User: The target is a VOC family protein from Parvularculaceae.
Target sequence: MNDSPAAGAARKRPNMRLEHVNIVVTAIEPTVRFVTAAFPGWRVRGRGNEPFAGMAREWVHVGDDDNYLALTAYDLPPERKGAARDLKSPAPGLAHVGFEVADIDAVVARLRSAGFEPDKWGADHPFRRNVYFLDGEGLEFEFVEYASDDPAEKNSYAQ
Starting antibody, heavy chain then light chain, each numbered sequentially: VH: QVQLQQSGAELMKPGASVKISCKATGYTITDDFIEWVKQRPGHGLEWIGEIYPGSGLTNYNEKFKGKATFTADTSSNTAYMQLSSLTSEDSAVYYCARVPLGSGFKIDYWGQGTSVTVSS VL: DIKMTQSPSSMYASLGERVTITCKASQDISGYLSWFQQKPGKSPKTLIYRANKLLDGVPSRFSGSGSGQDYSLTISSLEYEDMGIYYCLQLGSLPYTFGSGTKLEIK

Backbone model:
């Protein structure tokens, strides 16, 4: 085991963090509109259209300097496009993407101002509040605010 | 109702710089890409590059790096292209054009063009 | 850079004729090809994007086709207002590149 001298001495980076999610969508703009309303610091960071597996596609990265969503839309005729996932289906797939936020009420207020309403609130928990939104493209997003910095309280499953 | 209104014709001397404006009406420039295009008589059309004013993201054709610089002013809803160190080869009509985000790379509106003439 | 070979460089046609203009890309551009019309002293006007999709307000006599490297613009029945120069543009790979143009002249 070797210690690298001075590695990360001026930086407080974790060993790992979830840096992005790549989501296939039927249209890019609705999800971009949703997340930039939720997070004022989020912007389109890049776009491209290089094919994947022989299929024409368009992609966008939307986020800040550190975190982003990758959104991919394939340009296929309607009969070849996959349907958006039915969120009430037991079929394998992405259920939702969750974000920890410092102020859940501010996020909810910004989303309401953009015309989005909470789909549901999470169950009571002494150390967190969470809320779910649908983005108009069939994706579900969760926002979570914790009331404690103690991992034993934040991560409690005994209610 | 969308319009891209460009600044007027410019008569310039070699070695000078010129700044061409592209003012958008009918939409907010932070929503979409702006493409810049050069047209010289007898040389067809050339893509100079693009800017996404919402983030300042730019892509330049390598041929125009160091020649062209893109900026935008979101408060005036205006994109700009500056051309530096002008030579007679920079004499052309310059266009801006819009590509809506997620549109399949659709150029849907063009500016009217700005003529730049470089002469001694 | 992707080279766009546009043919013909000029052509002469009569009212009501079917006109076809072609562009060949030096690499596969996955259908990211647009067609433009330009009349003297005017800015370009987009006719077609994504190889075969008409912009709103473009007459249905215009159509686009093609995939991969080979693309065509067709005017099914030529009208006087169709005179001008036609350009293709590939948007599949940076830097984006135009064809050299086709001048369409009418008797």
């Amino acid at each position: 085991m070797n210690d690298s001298p001075a590695a990360g001495a001026a930086r407080k980076r974790p060993n790992m963090r979830l840096e992005h999610v790549n989501i296939v969508v039927t249209a890019i703009e609705p999800t971009v509109r949703f997340v930039t309303a939720a997070f004022p610091g989020w912007r389109v960071r890049g776009r491209g259209n290089e094919p994947f597996a022989g299929m024409a596609r368009e992609w966008v990265h939307v986020g800040d300097d550190d975190n982003y969503l990758a959104l991919t839309a394939y340009d296929l005729p309607p009969e070849r496009k996959g349907a958006a996932r039915d969120l009430k289906s037991p079929a394998p797939g992405l259920a939702h993407v969750g974000f920890e936020v410092a102020d859940i009420d501010a996020v909810v207020a910004r989303l309401r101002s953009a015309g989005f309403e909470p789909d549901k609130w999470g169950a009571d928990h002494p150390f967190r509040r969470n809320v779910y939104f649908l983005d108009g493209e069939g994706l579900e997003f969760e926002f979570v605010e914790y009331a404690s910095d103690d991992p034993a309280e934040k991560n409690s499953y005994a209610q | 109702q969308v319009q891209l209104q460009q600044s007027g014709a410019e008569l310039m001397k070699p070695g000078a710089s010129v700044k061409i404006s592209c003012k958008a009406t009918g939409y907010t420039i932070t929503d979409d890409f702006i493409e810049w295009v050069k047209q010289r008589p007898g040389h067809g059309l050339e893509w100079i590059g693009e800017i996404y004013p919402g983030s300042g993201l730019t892509n330049y054709n390598e041929k125009f790096k160091g020649k062209a610089t893109f900026t935008a002013d979101t408060s005036s809803n205006t994109a700009y292209m500056q051309l530096s160190s002008l030579t007679s080869e920079d004499s052309a009509v310059y266009y801006c054009a819009r590509v809506p985000l997620g549109s399949g790379f659709k150029i849907d509106y063009w500016g009217q063009g700005t003529s730049v003439t470089v002469s001694s | 850079d992707i080279k766009m070979t546009q043919s013909p460089s000029s052509m002469y046609a009569s009212l009501g004729e079917r006109v076809t203009i072609t562009c060949k890309a030096s690499q596969d551009i996955s259908g990211y090809l647009s067609w433009f019309q330009q009349k003297p002293g005017k800015s370009p006007k987009t006719l077609i994007y994504r190889a075969n999709k008409l912009l709103d307000g473009v007459p249905s006599r215009f159509s686009g086709s093609g995939s991969g490297q080979d693309y065509s613009l067709t005017i099914s029945s030529l009208e006087y207002e169709d005179m001008g120069i036609y350009y293709c543009l590939q948007l599949g790979s940076l830097p984006y590149t135009f064809g050299s143009g086709t001048k369409l002249e009418i008797k």
Structures and binding effects here are all computed inferences; none is a laboratory observation.

Trial 1 combines heavy-chain V99Y (CDR-H3) with light-chain L91I and Y96W (both CDR-L3). In the parent sequence, here the start, V99 and Y96 only graze target R47, while L91 makes a backbone hydrogen bond to target N49. Can you summarise the binding consequence for the target?

Reply: Binding is predicted to be greatly reduced, so the parent sequence stays as it was. The modelled variant has no reliable pose, so its new contacts can't be read. One inference is that the larger aromatic side chains at 99 and 96 crowd a tight spot, but the three edits aren't separated.

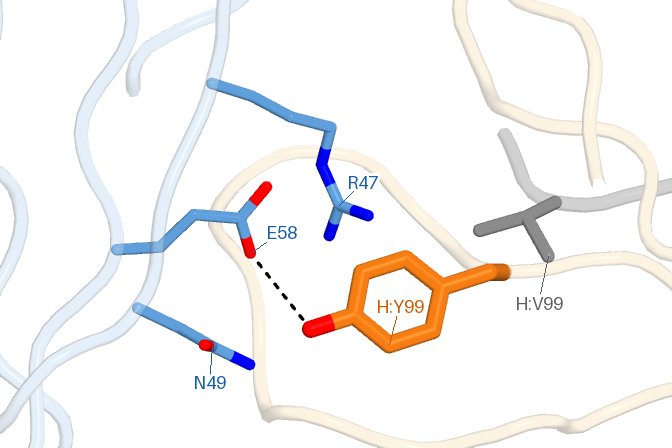
Heavy-chain V99Y beside target R47, N49 and E58, with the old side chain gray, the new one orange and the target's residues blue. Here and below, any dashes link polar atoms that lie close in one sampled model; the description keeps to bonds found in a majority of the models.

User: Trial 2 pairs heavy-chain G104N with F105Y, both in CDR-H3. G104 makes a backbone hydrogen bond to target E58, and F105 packs against target R47, G48, N49 and E58. What is the expected binding outcome?

Reply: Probably improved binding, so both edits are carried into the parent sequence. N104 keeps the backbone bond to E58. Y105 still packs on R47, N49 and E58, though no longer on G48. Tyrosine keeps the aromatic ring and adds a hydroxyl, which may suit these polar and charged neighbours better. The model doesn't say how much each edit contributes.

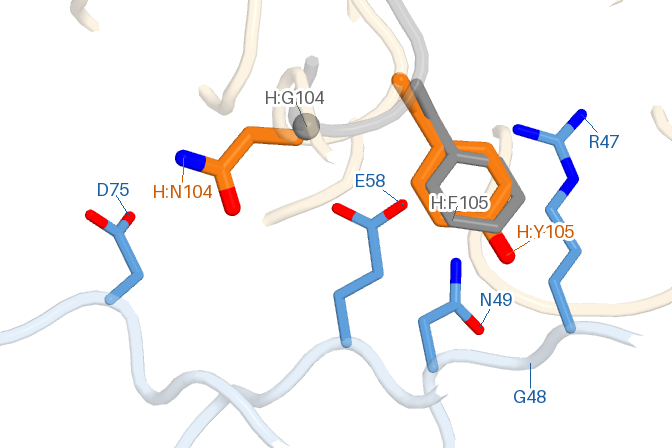
Heavy-chain F105Y and G104N beside target R47, G48, N49, E58 and D75.

User: Trial 3 changes heavy-chain S103G and Y105D. S103 has only a marginal contact with target E58, while Y105 packs on target R47, N49 and E58. I'm worried these edits might wreck binding. Should I be?

Reply: Yes, binding is predicted to worsen by a large margin, and the parent sequence keeps S103 and Y105. No dependable pose remains to show what G103 or D105 would touch. Y105D removes an aromatic ring that packs on three target residues and puts a negative charge near E58, which is also negative. That is a plausible cause, though S103G may contribute.

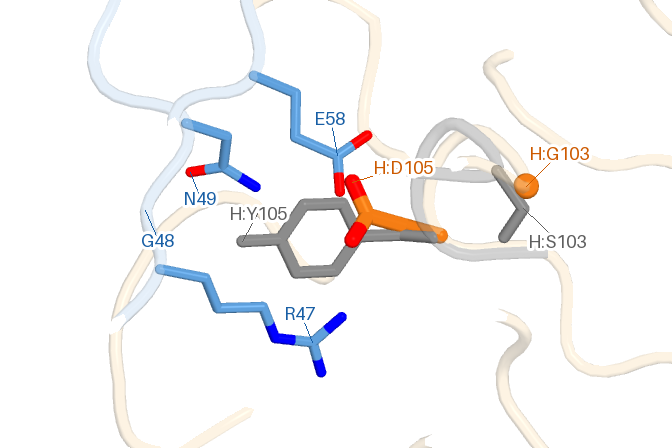
Heavy-chain Y105D and S103G, laid onto the earlier design's pose, beside target R47, G48, N49 and E58.

User: Trial 4 has heavy-chain V99D and N104G with light-chain S93Q. V99 brushes target R47, N104 makes its backbone bond to target E58, and S93 has no steady target contact. True or false: this makes the antibody a weaker binder of the target.

Reply: True, it is predicted to become much weaker, and the parent sequence is kept. The variant's pose is too uncertain to list contacts. The contacts don't explain the result: an acid near R47 might even look attractive on charge alone. N104G merely restores the starting residue, which made the same backbone bond there, so it is not an obvious culprit, but nothing here isolates the cause.

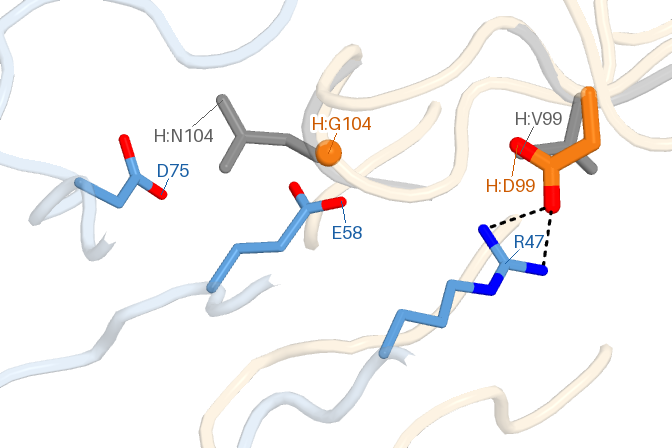
Heavy-chain N104G and V99D beside target R47, E58 and D75.

User: Trial 5 moves to the light chain, with R50L in CDR-L2 and L91P in CDR-L3. R50 packs on target D75 and forms a salt bridge with it; L91 makes its backbone bond to target N49. Summarise the binding consequence, please.

Reply: Expect sharply reduced binding; neither edit is adopted. The model gives no confident placement for L50 or P91. Leucine has no charge to pair with D75, and proline lacks the backbone N–H that other residues have. Either loss could matter, and the trial can't tell them apart.

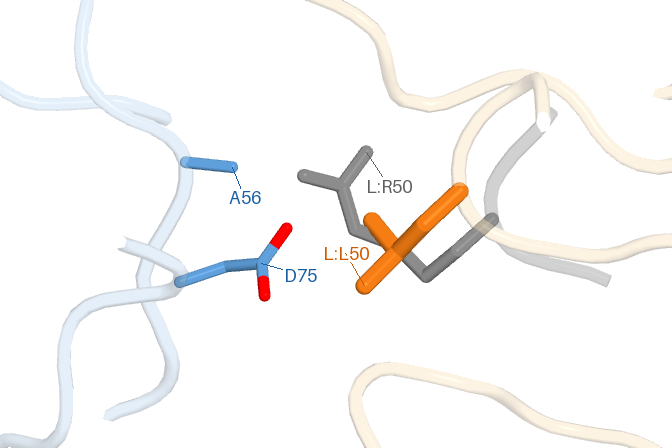
Light-chain R50L beside target A56 and D75.

User: Trial 6 stays in CDR-L3 with light-chain L91S and G92L. L91 again offers its backbone bond to target N49, and G92 lies close to N49 with only slight contact. What is the expected binding outcome?

Reply: Probably much diminished binding, leaving the parent sequence unchanged. Neither new residue has a contact that can be trusted. G92L puts a bulky side chain where glycine had none, close to the target, so crowding is a reasonable inference. L91S could also contribute.

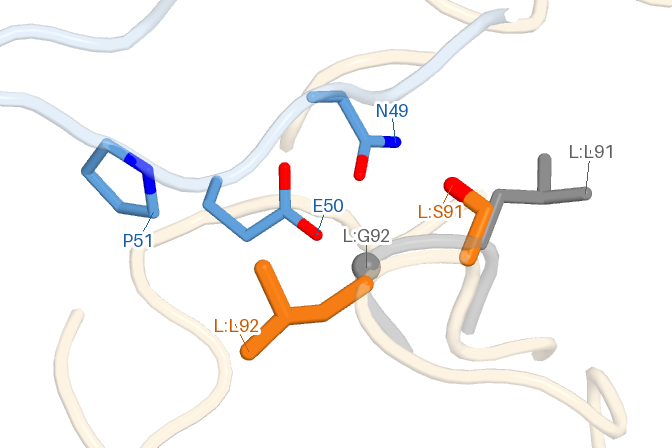
Light-chain G92L and L91S beside target N49, E50 and P51.

User: Trial 7 alters CDR-H2 with heavy-chain Y52T and S55M. Y52 packs on target V44. S55 packs on target R43, and its side chain hydrogen-bonds to the backbone of V44. I'm worried this pair might wreck binding. Should I be?

Reply: Yes, the prediction is a large loss, so Y52 and S55 remain. The interface is no longer modelled with confidence, which leaves T52 and M55 without readable contacts. Methionine has no hydroxyl to replace serine's bond to V44, which may be part of the problem. The share due to Y52T is unknown.

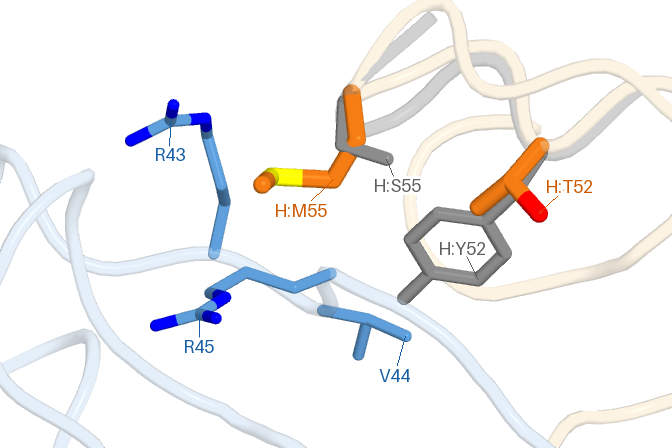
Heavy-chain S55M and Y52T, laid onto the earlier design's pose, beside target R43, V44 and R45.

User: Trial 8 joins heavy-chain S55P to light-chain Y32R in CDR-L1. S55 has the same contacts with target R43 and V44. Y32 packs on target N49, and its side chain hydrogen-bonds to the backbone of R57. True or false: the edits make a weaker binder.

Reply: True, a much weaker one is predicted, and both edits are dropped. There is no trustworthy pose for either replacement. Proline cannot supply serine's side-chain hydrogen bond, and Y32R swaps an aromatic ring for a positive charge near target R57, also positive. Both are possible causes, not separated here.

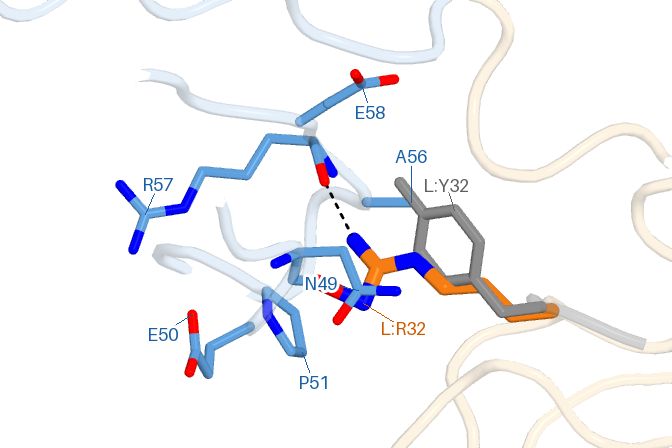
Light-chain Y32R beside target N49, E50, P51, A56, R57 and E58.

User: Trial 9 combines heavy-chain S55T and L57S with light-chain L91Y. S55 contacts target R43 and V44 as before, L57 packs on target R45 and G46, and L91 keeps its backbone bond to target N49. Summarise the binding consequence.

Reply: A severe reduction in binding is predicted, so the parent sequence carries on without these edits. The new residues can't be placed reliably. The contacts don't explain which edit is at fault: S55T even keeps a hydroxyl, yet the combination still fares badly.

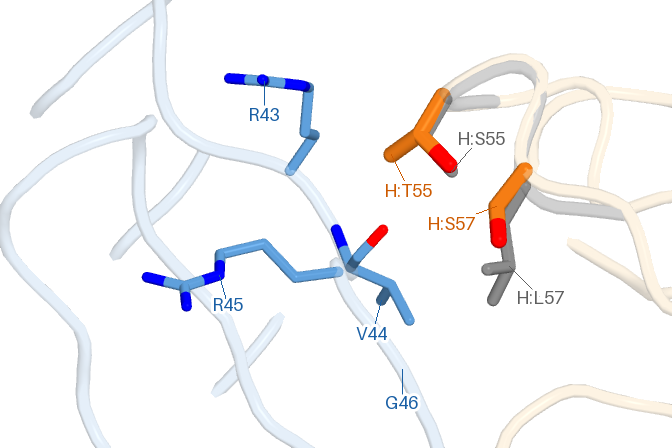
Heavy-chain S55T and L57S, laid onto the earlier design's pose, beside target R43, V44, R45 and G46.

User: Trial 10 tests heavy-chain L57F with light-chain K53I in CDR-L2. L57 packs on target R45 and G46; K53 forms a salt bridge with target D75. What is the expected binding outcome?

Reply: Probably unchanged binding, and the parent sequence keeps L57 and K53. F57 still packs on R45 and G46, while I53 has no steady target contact. The lost salt bridge may be cushioned by light-chain R50, which also pairs with D75 in the parent sequence. Opposing effects of the two edits could also cancel.

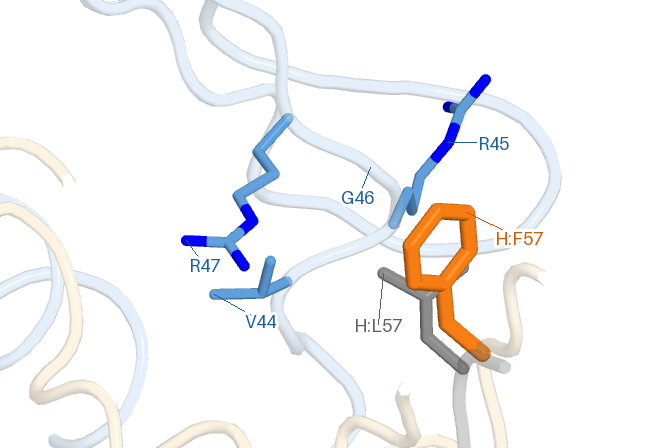
Heavy-chain L57F beside target V44, R45, G46 and R47.

User: Trial 11 brings heavy-chain E35V (CDR-H1) and N104T together with light-chain L91M. E35 forms a salt bridge with target R47, N104 makes its backbone bond to target E58, and L91 makes its own to target N49. I'm worried this might wreck binding. Should I be?

Reply: Yes, binding is expected to worsen greatly, and none of the three is kept. The variant lacks a pose firm enough to show contacts. E35V takes away a negative charge that pairs with R47, the most direct loss on paper, but the other two edits may also matter.

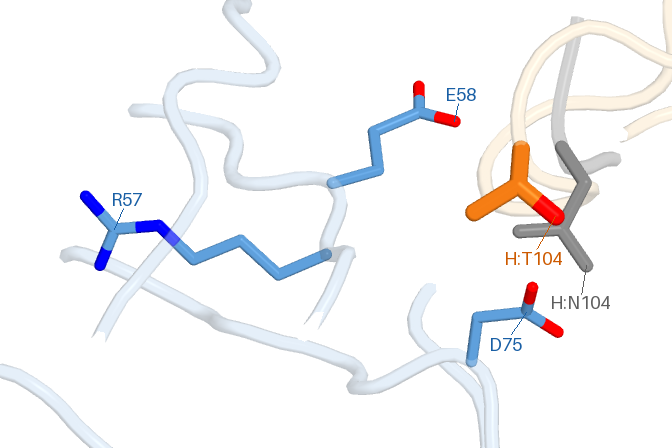
Heavy-chain N104T beside target R57, E58 and D75.

User: Trial 12 puts heavy-chain E50N (CDR-H2) with light-chain L91W. E50 forms another salt bridge with target R47, and L91 has its backbone bond to target N49. True or false: this makes the antibody a weaker binder.

Reply: True, by a wide margin in the prediction, so E50 and L91 stay. Neither N50 nor W91 has a reliable modelled contact. Asparagine is polar but uncharged, so it can't replace the salt bridge to R47. Tryptophan's bulk at 91 may also hurt, and the trial doesn't divide the blame.

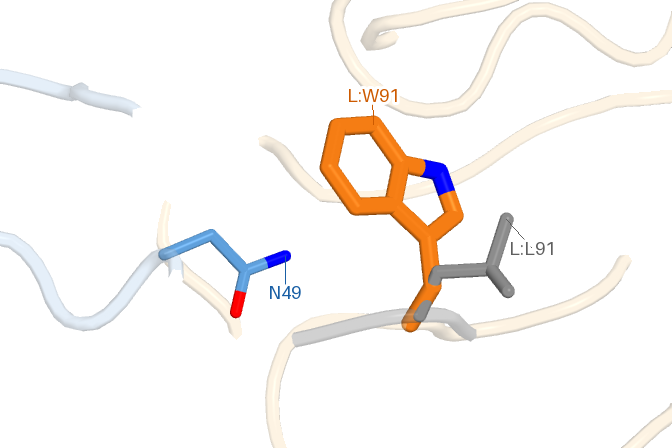
Light-chain L91W beside target N49.

User: Trial 13 makes three light-chain edits: S30A and Y32F in CDR-L1, and K53R in CDR-L2. S30 packs on target P51. Y32 packs on target N49 and bonds through its side chain to the backbone of R57. K53 forms a salt bridge with target D75. Summarise the binding consequence.

Reply: Enhanced binding is predicted, and all three edits join the parent sequence. A30 still packs on P51, F32 still packs on N49, and R53 keeps the salt bridge to D75. F32 gives up the bond to R57, so that hydroxyl seems dispensable in this combination. The contacts show what is preserved, not clearly why the set improves.

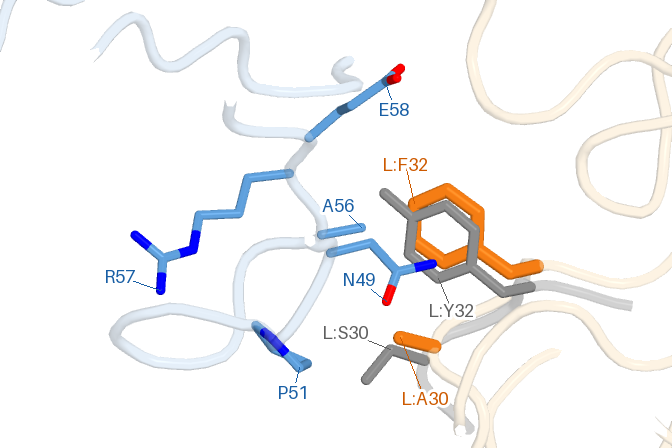
Light-chain Y32F and S30A beside target N49, P51, A56, R57 and E58.

User: Trial 14 returns to CDR-H3 with heavy-chain N104K and Y105R. N104 makes its backbone bond to target E58 and now also packs on target D75; Y105 packs on target R47, N49 and E58. What is the expected binding outcome?

Reply: Probably far poorer binding, so N104 and Y105 are retained. No contacts can be assigned to K104 or R105 with confidence. Y105R replaces an aromatic ring with a positive charge beside R47, where repulsion is likely. N104K may add to the trouble.

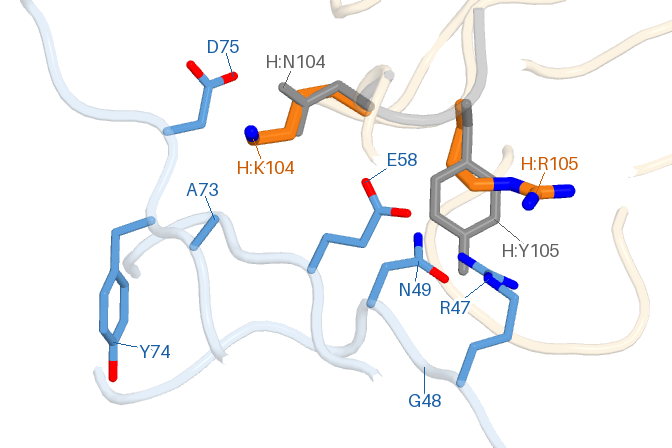
Heavy-chain Y105R and N104K beside target R47, G48, N49, E58, A73, Y74 and D75.

User: Trial 15 edits CDR-H2 with heavy-chain Y52V and L57N. Y52 packs on target V44, and L57 packs on target R45 and G46. I'm worried these might wreck binding. Should I be?

Reply: No, they are predicted to enhance it, and both enter the parent sequence. V52 still packs on V44, and N57's side chain hydrogen-bonds to the backbone of R45. Elsewhere, heavy-chain T30 now packs on R43, and D31 packs on V44 and bonds to its backbone. In exchange, S55 loses its packing on R43 and light-chain R50 its packing on D75. Valine suits a nonpolar neighbour and asparagine can hydrogen-bond, but the edits' separate effects are unknown.

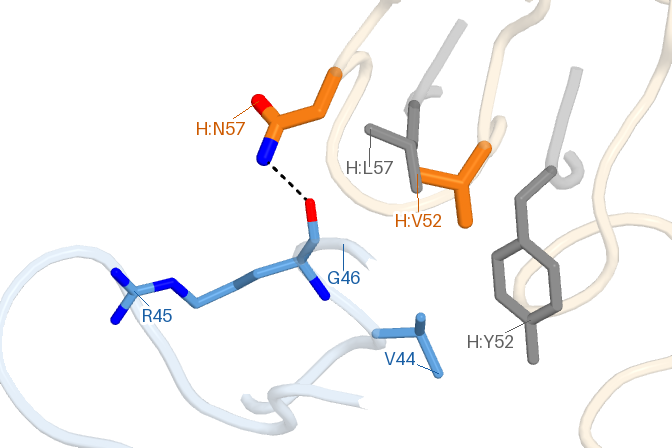
Heavy-chain L57N and Y52V beside target V44, R45 and G46.

User: Which design is best overall?

Reply: The one from trial 15, predicted to be far better than the start. It carries heavy-chain Y52V, L57N, G104N and F105Y, and light-chain S30A, Y32F and K53R.
Final heavy chain, then light chain: VH: QVQLQQSGAELMKPGASVKISCKATGYTITDDFIEWVKQRPGHGLEWIGEIVPGSGNTNYNEKFKGKATFTADTSSNTAYMQLSSLTSEDSAVYYCARVPLGSNYKIDYWGQGTSVTVSS VL: DIKMTQSPSSMYASLGERVTITCKASQDIAGFLSWFQQKPGKSPKTLIYRANRLLDGVPSRFSGSGSGQDYSLTISSLEYEDMGIYYCLQLGSLPYTFGSGTKLEIK

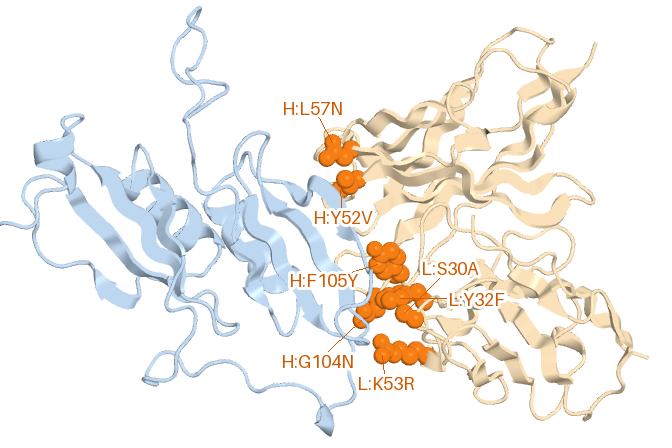
The whole final complex, with the target pale blue, the antibody pale orange and the side chains that differ from the start shown as orange spheres.

User: So what does this target want from a binder?

Reply: The predictions favor matching its charges first. Target R47 is met by heavy-chain E35 and E50, and target D75 by light-chain R50 and R53. Keep acids at the first pair and a basic residue at light-chain 50; position 53 looks more forgiving, since K53I came with little change.

At heavy-chain 105, favor an aromatic side chain, with tyrosine preferred over phenylalanine in the one paired comparison; avoid D or R. Heavy-chain 104 works through its backbone, and N is the favored choice so far. Around target V44, heavy-chain V52 supplies nonpolar packing, while S55 and D31 hydrogen-bond to the strand's backbone. Leave S55 alone: M, P and T all appeared in failing combinations. At 57, N is favored and F is tolerated.

On the light chain, F32 keeps an aromatic ring against target N49, whereas R32 appeared in a failing pair. Keep L91 too, as all six replacements came in poorly predicted combinations, though never alone. Finally, be wary of changing V99 or adding bulk at G92. These last cautions rest on grouped edits, so they are leads to test singly, not settled rules.